The target is a DUF4160 domain-containing protein from the Leptolyngbyaceae, possibly just one domain of the full protein. Its binding site combines a helical surface with a short strand and loop near the N-terminus.

Target sequence: MVPTLLQTGDIRILVYPGDHPPIHVHVVTKDRSLEVKINISGSEPIEMRPAKDERMKTTAKHTRQALKLCSDNLEMLRVGAEKYYAAQ

Starting nanobody (VHH): QVQLVESGGGLVQAGGSLRLSCAASGYTVSDLIIGWYRQAPGKERELVAGILDSDSRTFYADSVKGRFTISRDNAKNTVYLQMNSLKPEDTAVYYCAAIVLAPDSGQYWGQGTQVTVSS

Here is the predicted structure of the unmutated complex.
Amino acid sequence: MVPTLLQTGDIRILVYPGDHPPIHVHVVTKDRSLEVKINISGSEPIEMRPAKDERMKTTAKHTRQALKLCSDNLEMLRVGAEKYYAAQ
Amino acid sequence: QVQLVESGGGLVQAGGSLRLSCAASGYTVSDLIIGWYRQAPGKERELVAGILDSDSRTFYADSVKGRFTISRDNAKNTVYLQMNSLKPEDTAVYYCAAIVLAPDSGQYWGQGTQVTVSS
Repeated sequence: MVPTLLQTGDIRILVYPGDHPPIHVHVVTKDRSLEVKINISGSEPIEMRPAKDERMKTTAKHTRQALKLCSDNLEMLRVGAEKYYAAQ
Repeated sequence: QVQLVESGGGLVQAGGSLRLSCAASGYTVSDLIIGWYRQAPGKERELVAGILDSDSRTFYADSVKGRFTISRDNAKNTVYLQMNSLKPEDTAVYYCAAIVLAPDSGQYWGQGTQVTVSS
């Protein structure tokens, strides 16, 4: 099961089983057409590049929205992701 | 499914105090990640305080540190926000929110409670 940590409008923030450090979330559109990984381990969220075997696309607009949403909710998201991985 | 009900808002003079309550049902409150957000008219909602795990780890926004204290009463399944030394800029609707990881993962919100601080 891939938990949703936050959902607002067309955007969902997810944590995936088996993801590796640094702690990050996946910010996706409802139709799954756009997805970006955001590193939430530090004091500010940072865009991450997809792994070699990942097929995801983003736009500048989606990435800006993802960074802002992560910034506005950073501590809640980080603890949510940490708690999920601790239970894995 | 978690349900959150806020209470304790009202009108208070600057320098005064209020205590907000967030009563949870459907989940044990110590298993939830709970935050207080606020939204003033014309402004974006901001996270102001959180009680983040069963060991009562807490977070405070810089604007409220030293004035607000978040706490949890497990017997009452309730989270509190004690707001002291209130300022007019604290005027906002305050929302309690929780992150649930399983089942029915997501972020869940109360209906909000108005806090108005008069000068």

All structures and outcomes here are computed, and none has been measured experimentally. Numbering runs sequentially along each chain, without an antibody scheme. The binder's CDR1, CDR2 and framework cover the helical surface around target Met76, Val79 and Lys83, while CDR3 reaches along Pro3 to Leu6. Each variant is compared with the template, the best design up to that point.

The first variant combines Val100Leu and Gln107Phe in CDR3, where Val100 grazes target Thr4 and Gln107 rests on Leu6. Predicted binding is stronger, and this becomes the template. Leu100 has no steady contact, but Phe107 spreads along Thr4 to Gln7, and binder Trp109 gains a hydrogen bond to the Gln7 backbone. Binder Asp31, Arg57 and Ser105 lose polar contacts. Better nonpolar cover of the strand may outweigh those losses, though this variant cannot separate the substitutions.

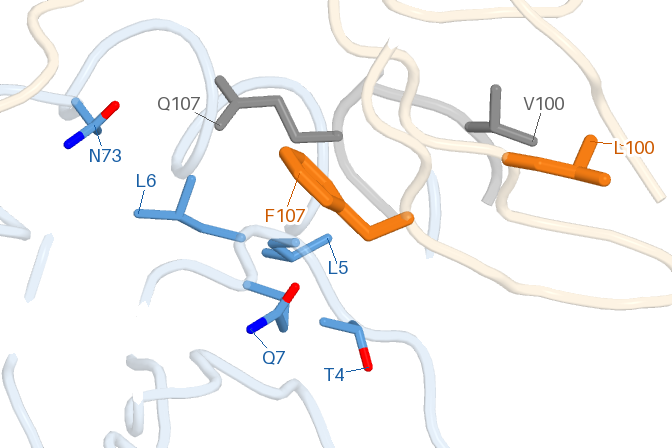
Val100Leu and Gln107Phe near target Thr4 to Gln7 and Asn73, with old side chains gray, new ones orange and target residues blue. Dashes in these pictures mark polar contacts in a single prediction; the discussion ignores those that don't recur across predictions.

Pro103Ser changes a CDR3 residue with no steady hold on the target. The modelled interaction is about the same, and the template stays. Ser103 only brushes target Met1, probably too little to matter.

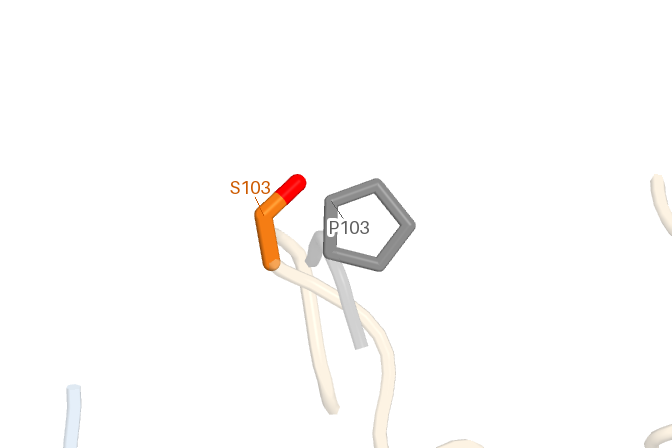
Pro103Ser, with no target residue near enough to draw.

Pro103Glu puts a charge in place of the same uninvolved proline. The calculation shows no real preference, so proline remains. Glu103 grazes target Met1, which binder Ser105 now also touches. The position seems tolerant because it lies at the fringe of the interface.

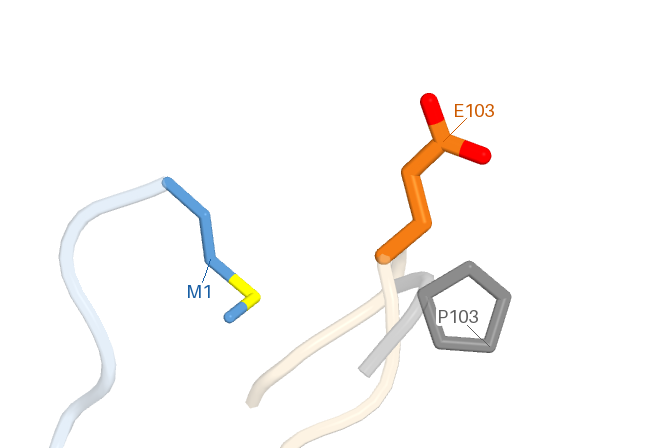
Pro103Glu beside target Met1.

In CDR1, Ile33Trp replaces a side chain that sits against target Met76, Val79 and Lys83. The variant scores far below the template and is dropped. No reliable pose emerges, so there are no contacts to read, but an indole is plausibly too bulky this close to the helix.

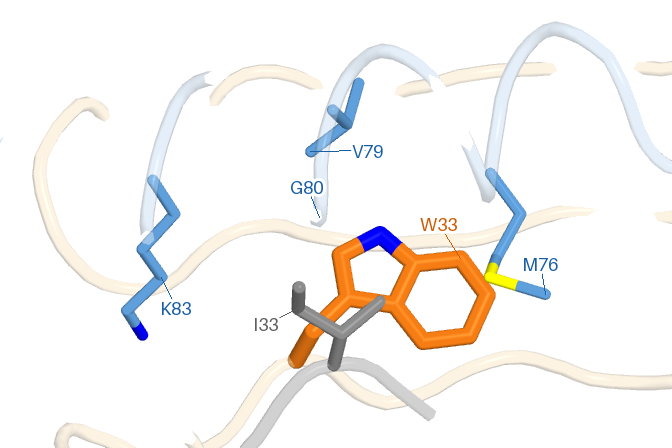
Ile33Trp with target Met76, Val79, Gly80 and Lys83.

Ser105Tyr and Phe107Tyr come together, altering the binder residues that lie on target Pro3 and on Thr4 to Gln7, respectively. The pair is strongly disfavored by the calculation and is discarded. The complex cannot be placed with confidence, and either tyrosine could be responsible.

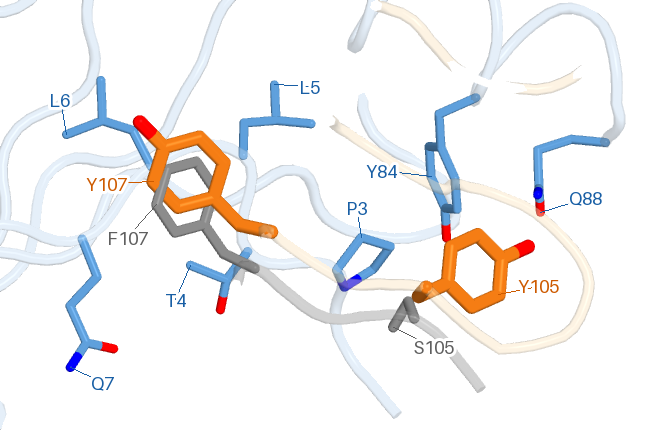
Ser105Tyr and Phe107Tyr with target Pro3 to Gln7, Tyr84 and Gln88.

Phe107Tyr alone adds just a hydroxyl to the ring covering target Thr4 to Gln7. Predicted binding is much weaker, again without a trustworthy pose, and phenylalanine stays. The hydroxyl may lack room or a hydrogen-bonding partner. It is enough to account for the previous result, which leaves Ser105Tyr unjudged.

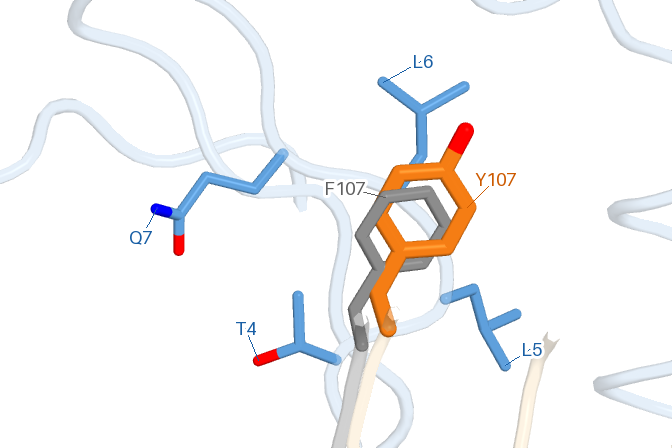
Phe107Tyr beside target Thr4, Leu5, Leu6 and Gln7.

Asp104Pro alters a CDR3 residue that makes no lasting target contact. It is predicted to strengthen binding and joins the template. Pro104 makes no lasting contact either, so the contacts offer no explanation. Following Pro103, it may stiffen the loop in a useful shape, or removing the charge may help.

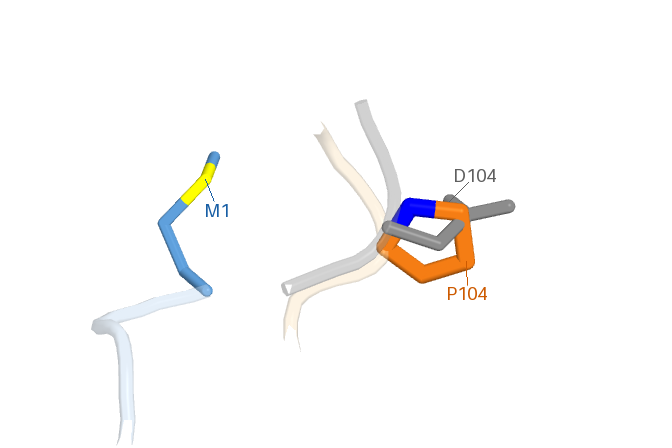
Asp104Pro near target Met1.

Phe59Tyr adds a hydroxyl to the CDR2 ring lying against target Glu75. The variant scores level with the template and is not kept. Tyr59 makes the same contact, suggesting that the ring does the work and the hydroxyl is simply accommodated.

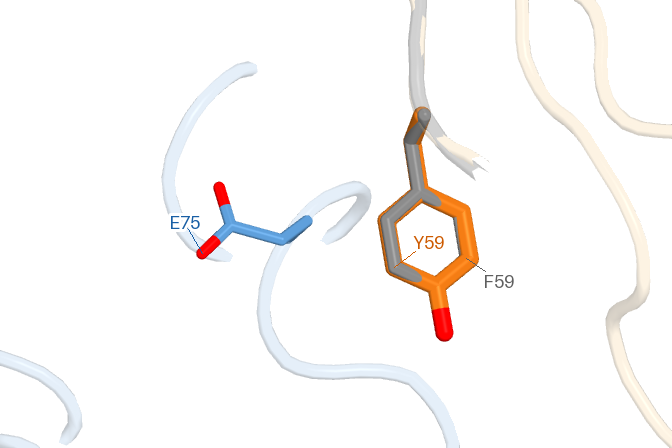
Phe59Tyr beside target Glu75.

Ile33Gln brings a polar side chain to the binder's contact with Met76, Val79 and Lys83. Predicted binding is essentially unchanged, and isoleucine stays. Gln33 still touches Met76 and hydrogen-bonds to the target backbone at Met76 and Gly80, which may repay the lost nonpolar contact.

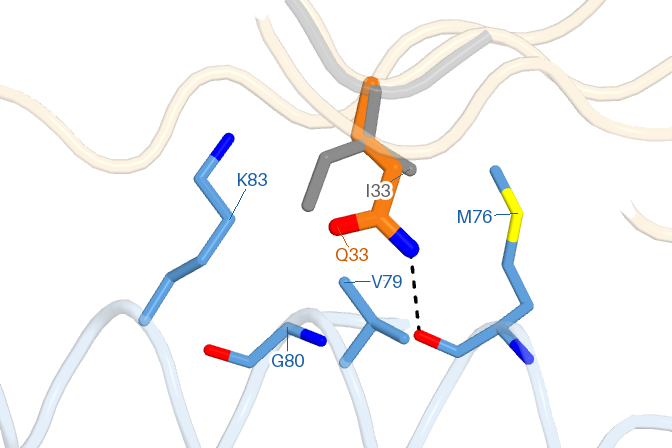
Ile33Gln with target Met76, Val79, Gly80 and Lys83.

Phe107Gln restores the starting residue in place of the ring along target Thr4 to Gln7. The modelled interaction gets weaker, so the template holds. Gln107 reaches only Leu6, and the binder loses its Trp109 bond to Gln7 and its Leu101 contact with Pro3. Hydrogen bonds from Ser105 and Gly106 to Thr4 and the Arg57 salt bridge to Glu82 appear, apparently without compensating. With Leu100 still present, this shows that Phe107 contributes in its own right.

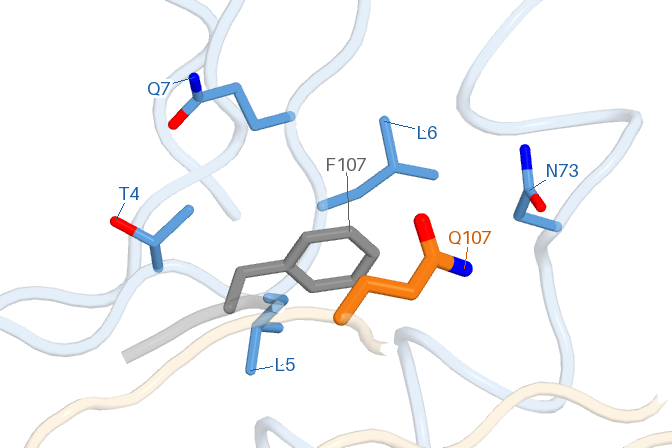
Phe107Gln with target Thr4 to Gln7 and Asn73.

Phe107Ile exchanges that same strand-covering ring for a branched aliphatic group. The calculation rates it about equal, and Phe107 is retained. Like glutamine, Ile107 touches only Leu6, with the same losses elsewhere, while binder Asp31, Arg57 and Ser105 regain their polar contacts. Such similar contacts hardly explain the different outcomes, but nonpolar character beside Leu6 may matter more than reach.

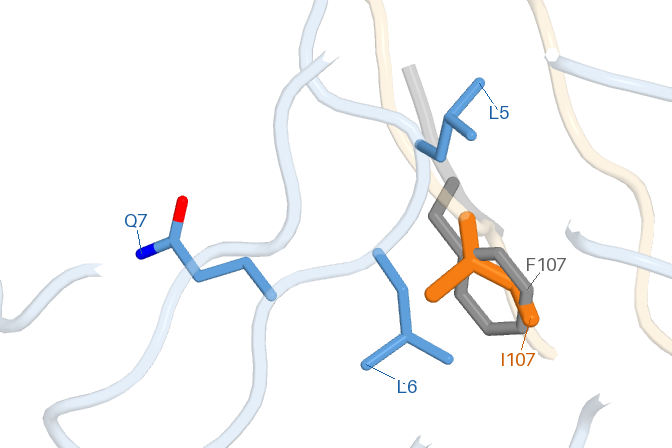
Phe107Ile near target Leu5, Leu6 and Gln7, with the old binder laid onto the new pose.

Ile33Val trims one carbon from the side chain facing target Met76, Val79 and Lys83. It is favored by the calculation and carried forward. Val33 keeps Met76 and Val79 but releases Lys83, which now forms a salt bridge with binder Asp53. Binder Arg57 pairs with Glu82 and Tyr37 meets Met76, while Phe107 leaves Thr4 and Leu5, and Leu101 leaves Pro3. The smaller residue probably lets the binder settle more comfortably against the helix.

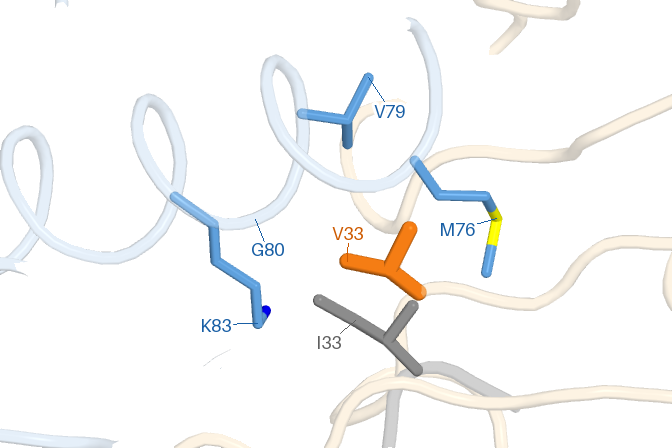
Ile33Val with target Met76, Val79, Gly80 and Lys83.

Leu101Ala shortens the CDR3 side chain that leans on target Lys83 and Tyr84. Predicted binding is far weaker, and leucine stays. Ala101 reaches only Tyr84. Binder Ile99 loses Leu5, and Phe107 picks it up but gives up its backbone hydrogen bond to Gln7. Leucine's bulk seems to brace CDR3 between helix and strand.

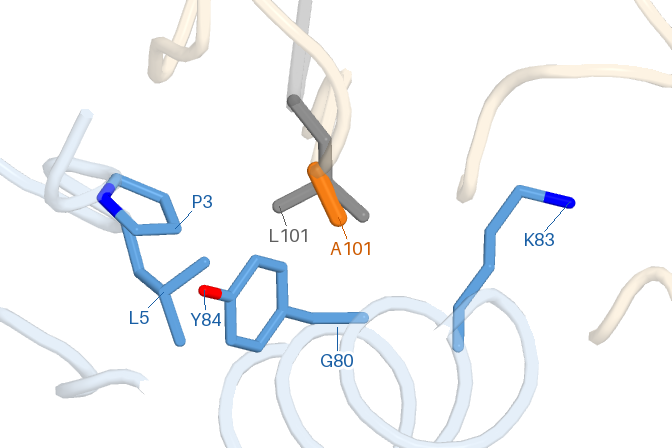
Leu101Ala with target Pro3, Leu5, Gly80, Lys83 and Tyr84.

Phe107Tyr is tried on the current template, where Phe107 touches target Leu6 and Met76 and bonds through its backbone to Gln7. The variant scores far below the template and is set aside. Tyr107 lies on Leu5 and Leu6 without the Met76 contact or the Gln7 bond. Binder Leu101 gains Gly80, but the backbone bond between Gly106 and target Thr4 disappears. The hydroxyl appears to push CDR3 out of its pairing with the target.

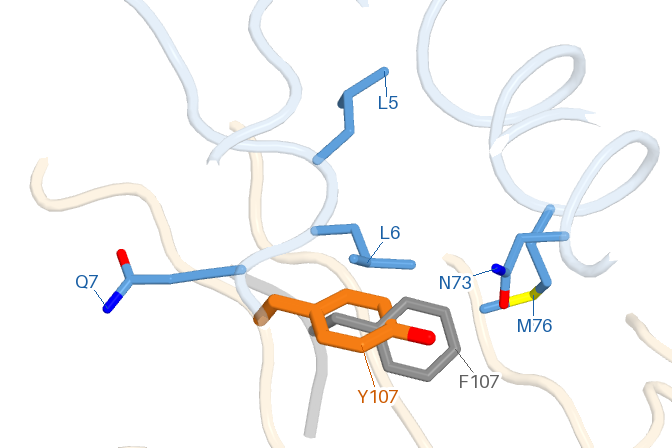
Phe107Tyr with target Leu5 to Gln7, Asn73 and Met76.

Arg57Ala removes the CDR2 side chain that forms a salt bridge with target Glu82. The modelled interaction is much the same, and the template is unchanged. Ala57 has no steady contact, and the Asp53 bridge to Lys83 also goes, while binder Phe59 gains Val79 and Leu101 gains Pro3. Either the bridges are worth little or the new packing offsets them.

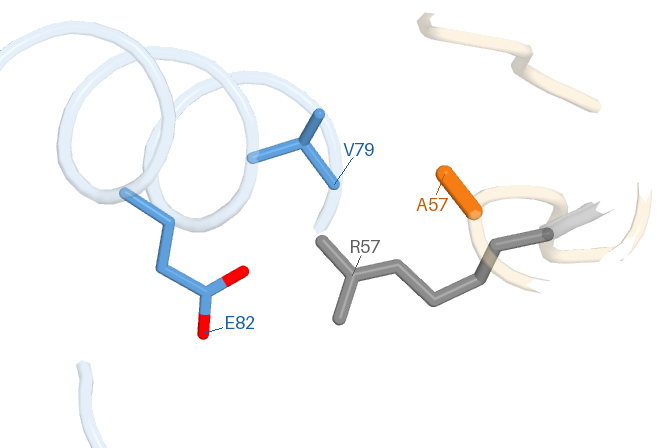
Arg57Ala near target Val79 and Glu82.

Arg57Lys and Gly106Val together alter the binder's partner for Glu82 and the glycine whose backbone bonds to that of target Thr4. They are predicted to weaken binding greatly and are not adopted. No dependable pose is found. Since position 57 tolerates even alanine, suspicion falls on a branched valine crowding the backbone pairing, although neither substitution is tested alone.

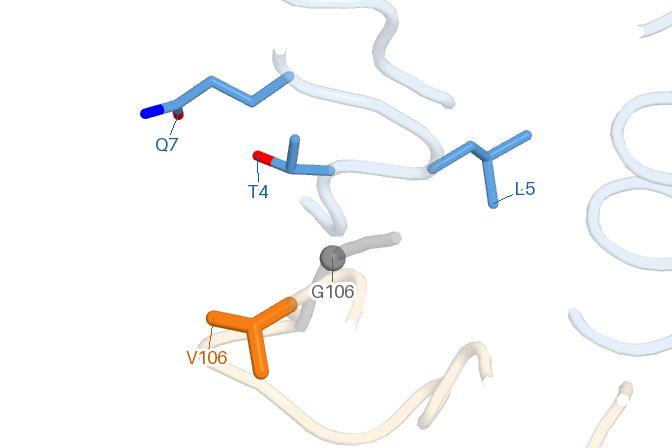
Gly106Val near target Thr4, Leu5 and Gln7.

The best design overall carries Ile33Val, Val100Leu, Asp104Pro and Gln107Phe. It scores far above the starting nanobody, and its interface is predicted with confidence.

Final sequence: QVQLVESGGGLVQAGGSLRLSCAASGYTVSDLVIGWYRQAPGKERELVAGILDSDSRTFYADSVKGRFTISRDNAKNTVYLQMNSLKPEDTAVYYCAAILLAPPSGFYWGQGTQVTVSS

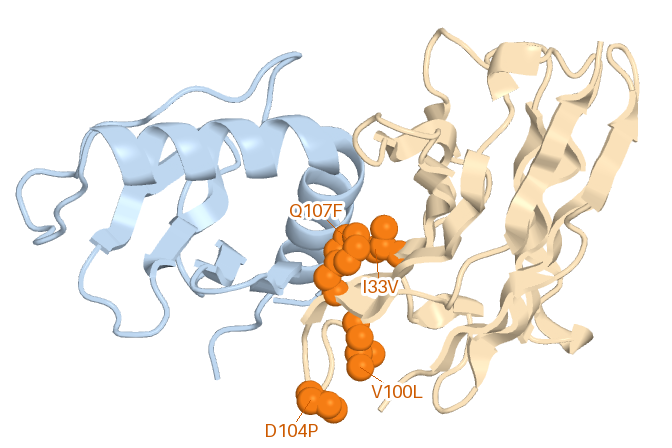
The final complex, with the target pale blue, the binder pale orange and side chains that differ from the start as orange spheres.

For this target, the predictions favor nonpolar cover of the helical patch at Met76 and Val79, with CDR3 fitted along the N-terminal strand. Binder position 33 does best with a compact valine, accepts isoleucine or glutamine, and should avoid tryptophan. Position 101 needs leucine's bulk against target Lys83 and Tyr84, where alanine falls well short. Position 107 wants a nonpolar group beside Leu6: phenylalanine, or isoleucine in the template where it was tried. Glutamine is disfavored there, and tyrosine strongly so. Proline is favored at 104, and Gly106 is probably best left alone to preserve its backbone bond to target Thr4.

Binder Tyr37, Leu47, Leu52 and Ile99 also cover the helical patch, and Glu44 pairs with target Lys68, but none of these is tested by substitution. Positions 57, 59 and 103 tolerate the single changes tried, and the salt bridges to Glu82 and Lys83 appear to count for less than a well-fitted nonpolar surface.